# Designing a minibinder for a Solimonas TlpA family protein disulfide reductase

Our target is a TlpA family protein disulfide reductase from Solimonas.

Target sequence: MKKSVVVAALWAAFIVSGAHASESAVPQIGDMPIALNDFGNDQHGEPIDLNALHGQVVVLTFWASWCGPCLNEMDTLGRLAQVPAAQGKLAIVAMNYHESWDLFRRIKIVFKTLPLTLGWASTGLTGKYGVKSIPNMFIIGKDGRIAEHHVGYSEKSLDHFIDEINELLNAPPSAGQSATGS

Starting binder: VIRLRPRRPDDDDDDDGFTFDSFFERALEVLDAADPDGDSEFDDDDYDLSDVDELIRAYQAEMNRRYSIEA

Predicted starting complex, target first:
């Protein structure tokens, strides 16, 4: 009597796949950022609010303390954001990827001297952004739309995303799509 | 016109034993010694974290020697 139940499992997998495709789509280049209420608070206890950063170039990146390439990126991004020409124009939102809260709240002080917004990423947030590996970087233009997305790290990737940030910093806020005319 | 550029994009002086992984391991050791209960707040300036601050300054000085940003 217990041996007839195996066939029902195939139906559930099919139904779930069909039901979520349109609502669970991860953000693509050209899209607005999503899950705006899932970012939590920064290292100062203030809400992380991507809408409040509209008009700036925003780098949303996911990192962990065991990820050497992530740490190199965060140092580079922090140094980019420190120069006077970038102040008020480049914002870095660095979300800790799936480390314990206790580790995150202690270790984030290491970034004390860098102008980073430091948050703790819930599994809900990382799921909605499709983050499955780190480093994972979304570059958001002044129009509030995702302009670039990078997964992984290399020395050539570092130069590439700096060039992208420079290009976006020089674009007009309201006409982002025409500012890249080549 | 804003152009943020690394000062030494081809600074390829070989491995001197420094890695970000080793920096974080040292930082955790220093934090455990200075704040063993993990009670420090990010903005808490009355807690003695001078060893962490010294480590951060040494790291930043090394990175500034290798690598800076021009605008």
């Amino acid at each position: 009597m217990k041996k007839s139940v195996v066939v029902a499992a195939l139906w559930a997998a099919f139904i779930v796949s069909g039901a979520h495709a349109s609502e669970s789509a991860v953000p693509q280049i050209g899209d607005m950022p999503i899950a705006l209420n899932d970012f939590g608070n920064d290292q100062h206890g203030e809400p992380i609010d991507l809408n409040a950063l509209h008009g700036q170039v925003v780098v949303l990146t996911f990192w962990a303390s065991w990820c050497g390439p992530c740490l190199n990126e965060m140092d580079t991004l922090g140094r980019l954001a420190q120069v006077p020409a970038a102040q008020g124009k480049l914002a870095i939102v660095a979300m800790n990827y799936h480390e314990s809260w206790d580790l995150f709240r202690r270790i984030k002080i290491v970034f004390k001297t860098l102008p980073l917004t430091l948050g703790w990423a819930s599994t809900g947030l990382t799921g909605k952004y499709g983050v499955k590996s780190i480093p994972n970087m979304f570059i958001i233009g002044k129009d509030g739309r995702i302009a670039e997305h990078h997964v992984g790290y290399s020395e050539k990737s570092l130069d590439h995303f700096i060039d992208e940030i420079n290009e976006l910093l020089n674009a007009p806020p309201s006409a982002g799509q025409s500012a890249t005319g080549s | 016109v804003i152009r943020l550029r690394p000062r030494r994009p081809d600074d390829d002086d070989d491995d001197d034993g420094f890695t970000f992984d080793s920096f974080f391991e040292r930082a955790l050791e220093v934090l455990d010694a200075a704040d063993p209960d993990g009670d420090s707040e990010f903005d808490d300036d009355d807690y003695d974290l001078s060893d962490v601050d010294e480590l951060i300054r040494a790291y930043q000085a090394e990175m500034n020697r290798r690598y800076s940003i021009e605008a």

Every structure and outcome here is computed, and none comes from a measurement.

## 1. Binder position 20

With p.Phe20His in place, the modelled binder appears to match the incumbent, our starting design, which we keep. That design has no reliable placement on the target, so we have no old contacts to compare. His20, in the binder's first helix, lies against the target's Gly68, Leu71 and Asn72 and hydrogen-bonds to Asn72, yet brings no predicted gain.

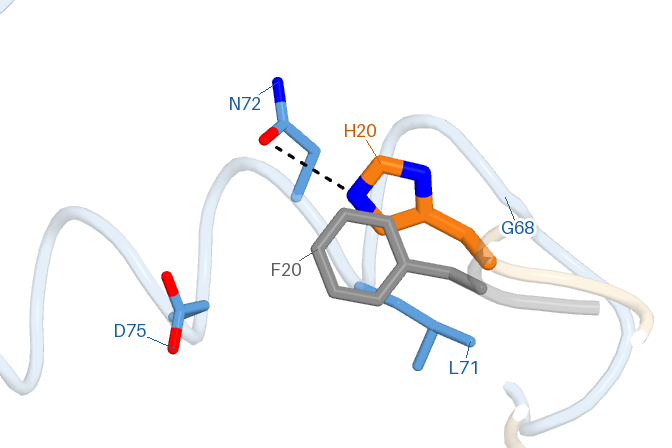
Here is p.Phe20His beside target Gly68, Leu71, Asn72 and Asp75, with the old side chain gray, the new one orange and target residues blue. Here and below, any dashes link polar atoms that lie close in one sampled model; a bond that most other predictions lack is treated as absent in the text.

## 2. Binder positions 1 and 63

For p.Val1Leu + p.Met63Phe, the prediction is a large improvement, and this mutant becomes the incumbent. We now have a credible complex. Leu1, at the binder's tip, rests against target Asn166, and Phe63, in the second helix, against target Arg79. An aromatic ring can make a good partner for arginine's flat, charged end, but we cannot divide the credit between the mutations.

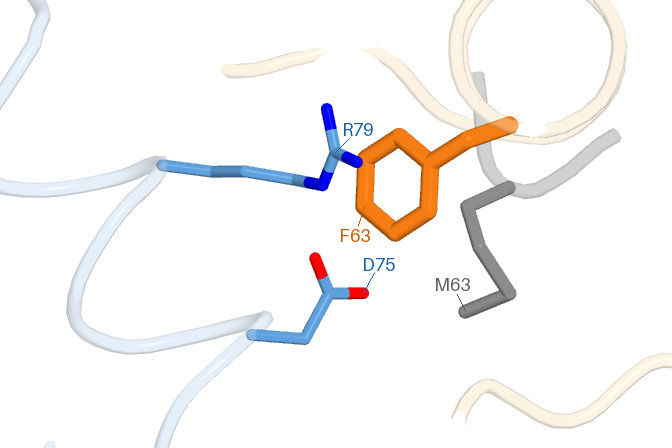
We see p.Met63Phe with target Asp75 and Arg79.

## 3. Binder positions 23, 24, 49 and 63

After p.Phe23Met + p.Phe24Trp + p.Leu49Lys + p.Phe63Tyr, the binder is expected to bind far more loosely, and we discard the mutant. In the incumbent, Phe24 sits among target Ser65, Leu71, Ile107, Val110 and Phe111, a mostly hydrophobic patch. Binder Phe23, Leu49 and Phe63 meet target Val110, Ile109 and Arg79, respectively. The mutant cannot be placed reliably. Tryptophan may crowd that patch, or lysine may suit isoleucine poorly, but neither is tested alone.

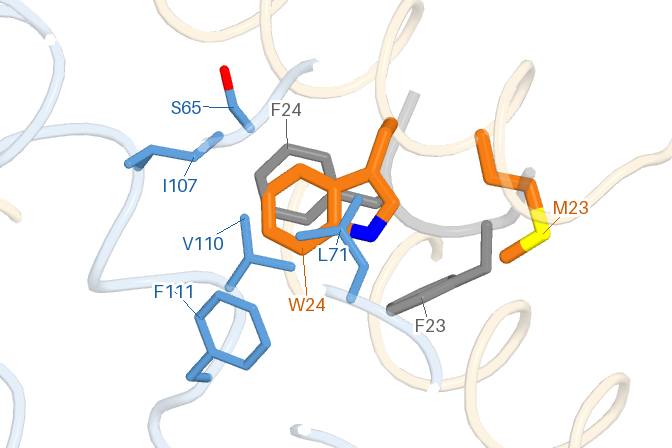
Here p.Phe24Trp + p.Phe23Met appear with target Ser65, Leu71, Ile107, Val110 and Phe111.

## 4. Binder positions 20, 21, 28 and 63

The p.Phe20Trp + p.Asp21Glu + p.Leu28Lys + p.Phe63Tyr mutant is predicted to be a much weaker binder than the incumbent, which stays. Again we lose any trustworthy arrangement. The incumbent's Phe20 contacts target Leu71, Asn72, Asp75 and Phe111, its Asp21 meets Gly68 and Leu71, and both make backbone hydrogen bonds to Asn72. Its Leu28 covers target Ile107. Extra bulk or a charge beside Ile107 could hurt, as could the hydroxyl of binder Tyr63 near target Arg79.

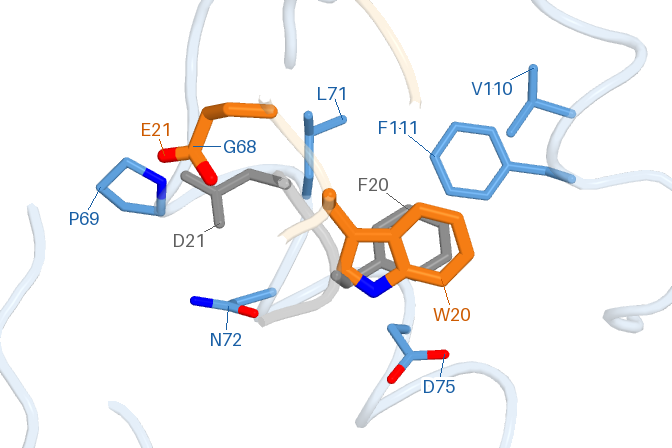
This view shows p.Phe20Trp + p.Asp21Glu with target Gly68, Leu71, Asn72, Asp75 and Phe111.

## 5. Binder positions 20, 23, 49 and 59

Owing to p.Phe20Leu + p.Phe23Val + p.Leu49Phe + p.Tyr59Phe, the modelled complex weakens sharply, so we keep the incumbent. Its Tyr59 lies against target Asp75 and Arg79 and hydrogen-bonds to Asp75, which phenylalanine's side chain cannot do. The mutant also shrinks the residues facing target Phe111 and Val110 and enlarges the one facing Ile109. With its placement uncertain, we cannot single out a cause.

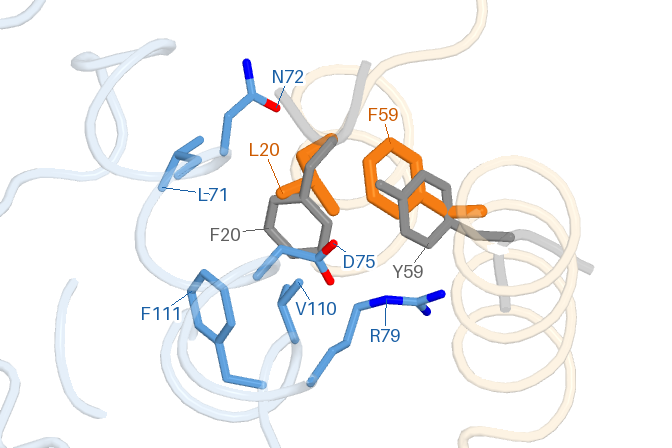
Target Leu71, Asn72, Asp75, Arg79 and Phe111 accompany p.Phe20Leu + p.Tyr59Phe.

## 6. Binder positions 2, 20, 24 and 32

The computed verdict on p.Ile2Ala + p.Phe20Val + p.Phe24Gln + p.Asp32Ala is greatly reduced binding, and we set it aside. The incumbent's Ile2 reaches target Leu80, Val83 and Ala86, and its Asp32 forms a salt bridge with target Arg106. Alanine offers neither that reach nor that charge, and the rings at binder positions 20 and 24 go too. Any of these losses might explain why no convincing complex emerges.

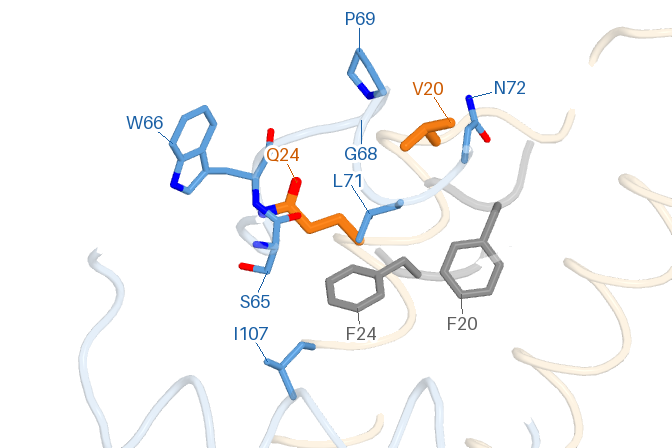
We see p.Phe24Gln + p.Phe20Val with target Ser65, Leu71, Asn72 and Ile107.

## 7. Binder positions 24 and 71

With p.Phe24Lys + p.Ala71Phe in place, the modelled binder appears to fall far short of the incumbent, which we retain. The mutant has no dependable position on the target. Binder Ala71 only grazes target Val83 and Ala85, whereas Phe24 is surrounded by hydrophobic side chains. Burying lysine's charge there seems the likelier problem, although the new terminal ring could contribute.

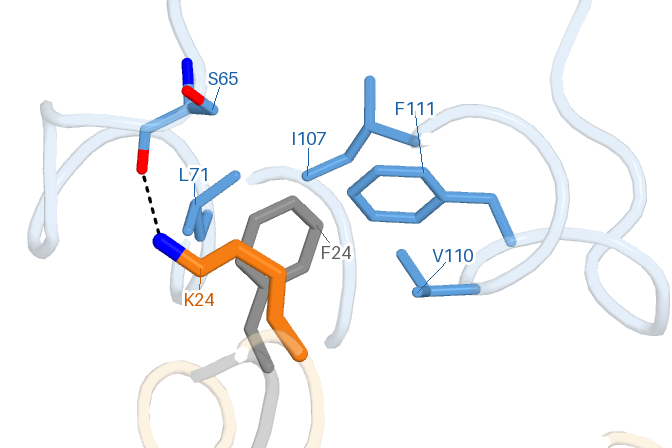
Here is p.Phe24Lys with target Ser65, Leu71, Ile107, Val110 and Phe111.

## 8. Binder position 49

For p.Leu49Val, we predict essentially no change, and the incumbent stays. This binder loop residue leans on target Ile109 both before and after. A smaller aliphatic side chain apparently serves that contact just as well.

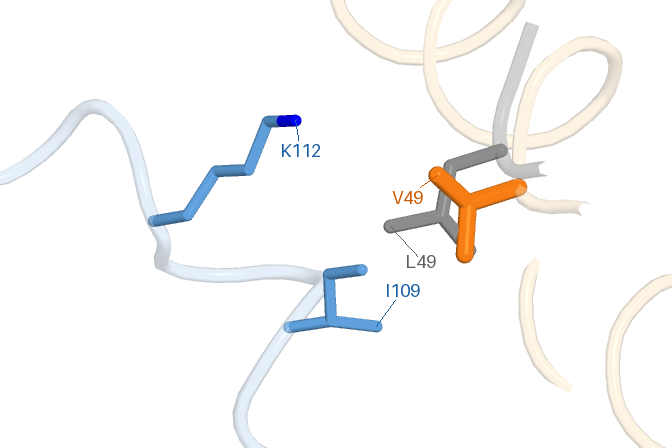
This view shows p.Leu49Val with target Ile109 and Lys112.

## 9. Binder position 6

After p.Pro6Val, the binder is predicted to bind more tightly, and we have a new incumbent. Pro6, in the binder's first strand, has no persistent target contact, and Val6 merely brushes target Thr76 and Leu80. But look at its neighbors. Binder Leu1 moves from target Asn166 to Asn170, as does the backbone hydrogen bond from binder Ile2. Binder Leu4 takes over from Ile2 against target Leu80. Valine suits strands better than proline does, and may help by letting this segment reseat itself.

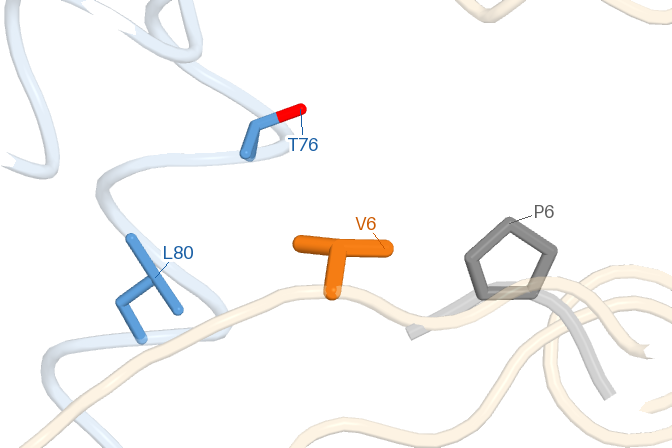
We see p.Pro6Val near target Thr76 and Leu80, with the old binder laid onto the new pose.

## 10. Binder position 38

The p.Gly38Ser mutant is predicted to bind much like the incumbent, and is not carried forward. Gly38, in a binder loop, skims target Asp102 and Arg106, while Ser38 makes no lasting contact. Elsewhere, binder Asp21 gains a hydrogen bond to target Asn72, without evident benefit.

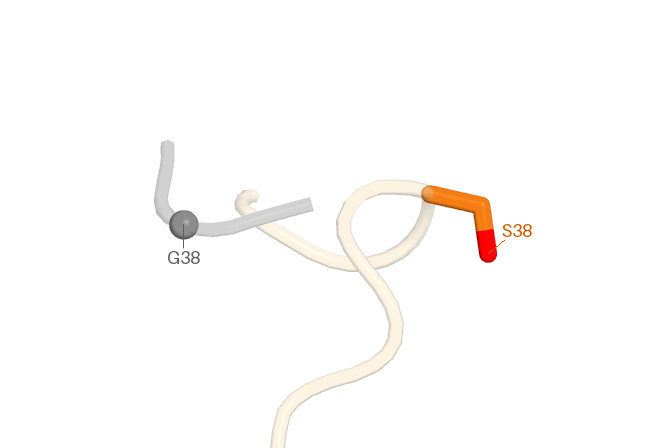
Here is p.Gly38Ser, with the old binder laid onto the new pose and no target residue close enough to draw.

## 11. Binder position 1

Under p.Leu1Gln, the modelled complex holds about as before, so we keep the incumbent. Leucine and glutamine both rest against target Asn170. With this polar partner, the binder's tip seems not to need a hydrophobic side chain.

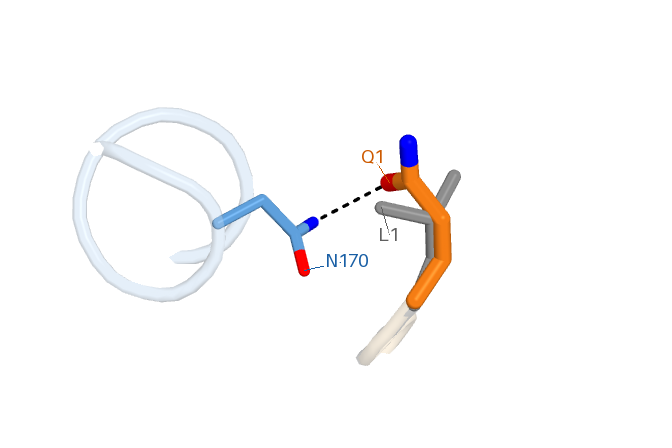
Target Asn170 appears beside p.Leu1Gln.

## 12. Binder positions 42 and 51

The predicted verdict on p.Phe42Asp + p.Asp51Glu is roughly unchanged binding, and the incumbent stands. Binder Phe42, in a loop, touches target Ile109 and makes a backbone hydrogen bond to target Arg105. Asp42 maintains neither, and binder position 51 has no regular contact either way. Those loop contacts look dispensable, perhaps because other binder residues also cover Ile109.

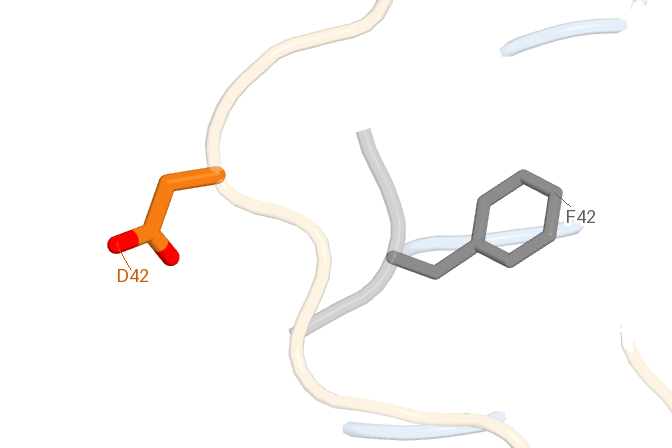
This view shows p.Phe42Asp, with the old binder laid onto the new pose and no target residue near enough to include.

## 13. Binder positions 1, 60, 64 and 69

With p.Leu1Gln + p.Gln60Asn + p.Asn64Asp + p.Ile69Val in place, the binder is predicted to outbind the incumbent, and replaces it. In the second helix, Asn60 keeps the hydrogen bond Gln60 makes to target Arg79 and adds target Thr113. Asp64, replacing a residue with no stable contact, brings a complementary charge to the fringe of Arg79. Binder Val69 preserves isoleucine's contacts with target Arg79, Leu80 and Val83, and binder Ile56 gains target Val110. Binder Gln1 still meets target Asn170 and is neutral alone, so the gain probably involves the other mutations, which we cannot separate.

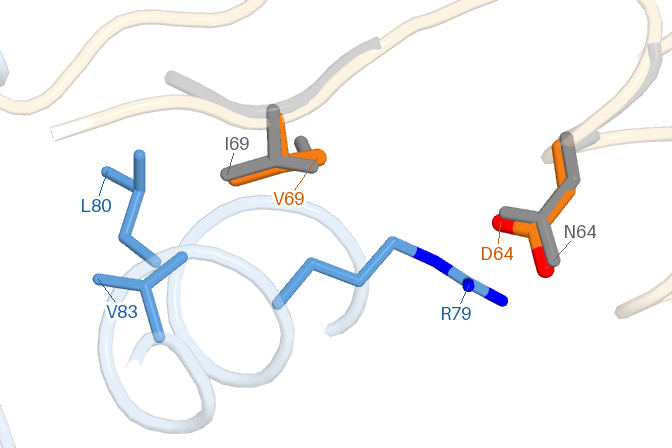
We see p.Ile69Val + p.Asn64Asp with target Arg79, Leu80 and Val83.

## 14. Binder positions 4, 24, 31 and 71

For p.Leu4Val + p.Phe24Asn + p.Leu31Trp + p.Ala71Asp, the prediction is a steep regression, and we drop the mutant. The incumbent's Leu4 nestles against target Leu80, Ala86 and Leu169, and its Leu31 against target Arg106 and Ile109. The mutant shortens the first, enlarges the second, charges the terminal side chain and puts a small amide into Phe24's hydrophobic site. Any of these might account for its unresolved placement.

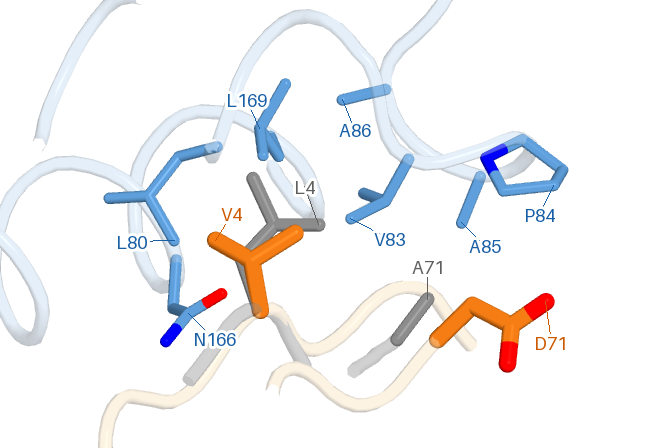
Here p.Leu4Val + p.Ala71Asp appear with target Leu80, Val83, Ala85, Ala86 and Leu169.

## 15. Binder positions 2, 20, 41 and 63

After p.Ile2Thr + p.Phe20Met + p.Glu41Ile + p.Phe63Leu, the binder is expected to bind far more loosely, and the incumbent remains. Its Ile2 now lies against target Lys89 and Leu169, while its Glu41 only just reaches target Arg105. The mutant, which has no secure fit, makes position 2 more polar and removes the rings facing target Phe111 and Arg79. Those rings may matter, but again the effects are entangled.

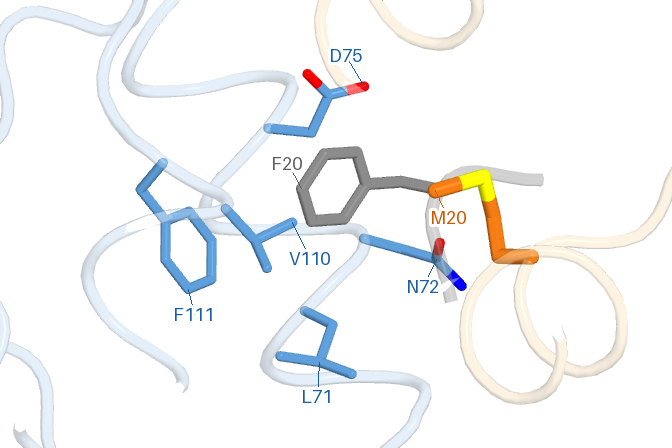
We see p.Phe20Met with target Leu71, Asn72, Asp75, Val110 and Phe111, the variant laid onto the earlier design's pose.

## 16. Binder position 24

The p.Phe24His mutant is predicted to be a far weaker binder than the incumbent, and we reject it. Here we can isolate position 24. His24 still touches target Leu71, Ile107 and Phe111 but loses Ser65 and Val110, and binder Asp21 loses its packing against target Leu71 and Asn72. We infer that this site needs phenylalanine's size and nonpolar surface together. That also fits the losses with tryptophan, glutamine, lysine and asparagine, although those come with other mutations.

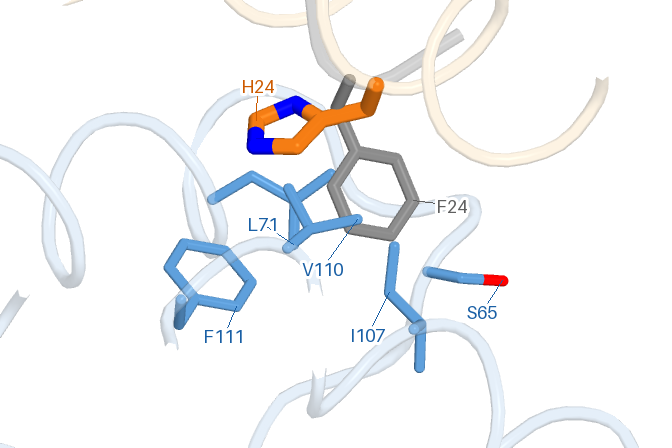
Target Ser65, Leu71, Ile107, Val110 and Phe111 are shown around p.Phe24His.

## 17. Binder positions 12 and 26

Under p.Asp12Val + p.Arg26Lys, the computed complex stays about as strong, and we keep the incumbent. Neither the binder's loop position 12 nor its helical position 26 consistently engages the target, before or after. Binder Asp44 picks up contact with target Ile109, to no apparent advantage.

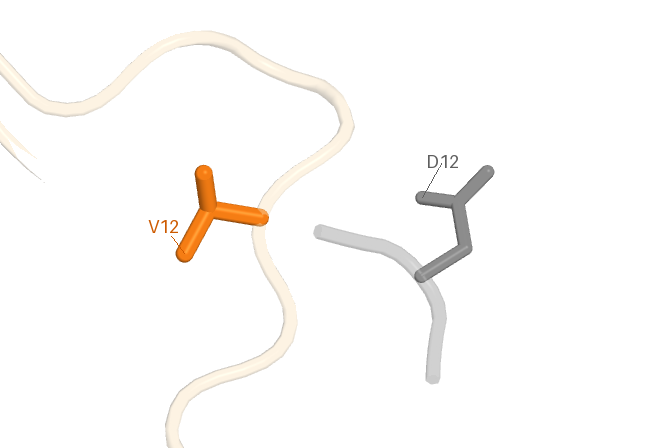
Here is p.Asp12Val, with the old binder laid onto the new pose and no target residue within drawing range.

## 18. Binder positions 3 and 7

The modelled verdict on p.Arg3Asn + p.Arg7Thr is essentially unchanged binding, so the incumbent stays. Binder Arg3 glances off target Asn166, whereas Asn3 hydrogen-bonds to it. Binder position 7 remains uninvolved. The new bond may simply replace one with water, leaving little net gain.

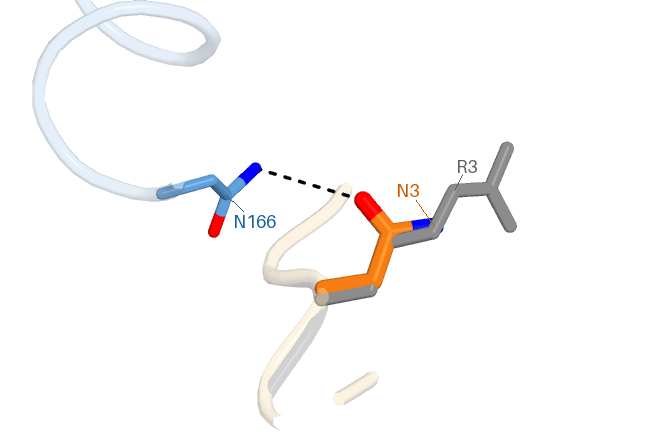
This view shows p.Arg3Asn with target Asn166.

## What this target wants

Our best design is mutant 13, carrying p.Val1Gln + p.Pro6Val + p.Gln60Asn + p.Met63Phe + p.Asn64Asp + p.Ile69Val. It is predicted to bind far better than the start, with a confidently modelled interface.

Final binder: QIRLRVRRPDDDDDDDGFTFDSFFERALEVLDAADPDGDSEFDDDDYDLSDVDELIRAYNAEFDRRYSVEA

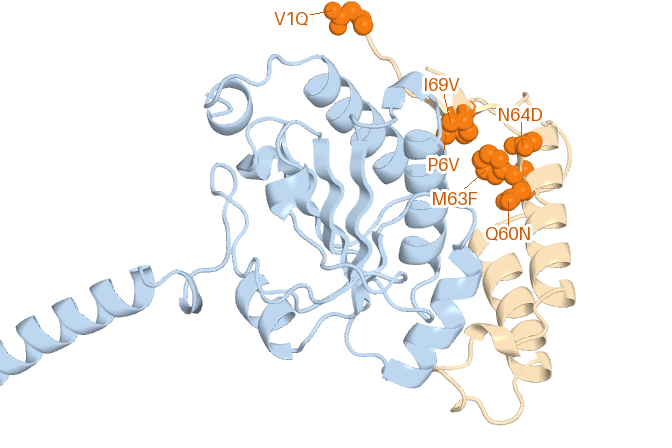
The final complex shows the target in pale blue, the binder in pale orange and side chains that differ from the start as orange spheres.

The predictions favor a hydrophobic first helix against the target's Leu71, Ile107, Ile109, Val110 and Phe111. Binder Phe24 has the clearest support, with Phe20, Phe23, Leu28 and Leu31 around it and either leucine or valine at loop position 49.

From the second helix, the favored design presents aromatic Phe63 and hydrogen-bonding Asn60 to target Arg79, Tyr59's hydroxyl to target Asp75, and aliphatic Ile56 to target Val110. Binder Asp32 and Asp53 form salt bridges with target Arg106 and Lys112. None of these is tested alone.

Near the binder's ends, the models favor valine over proline at position 6, with aliphatic Ile2, Leu4 and Val69 covering the target surface around Leu80, Val83 and Leu169. Backbone hydrogen bonds tie the N-terminal segment to target Asn166 and Asn170.

Above all, the predictions argue against polar or charged replacements for binder Phe24, and against altering several hydrophobic contacts at once. They give us little reason to add peripheral hydrogen bonds for their own sake.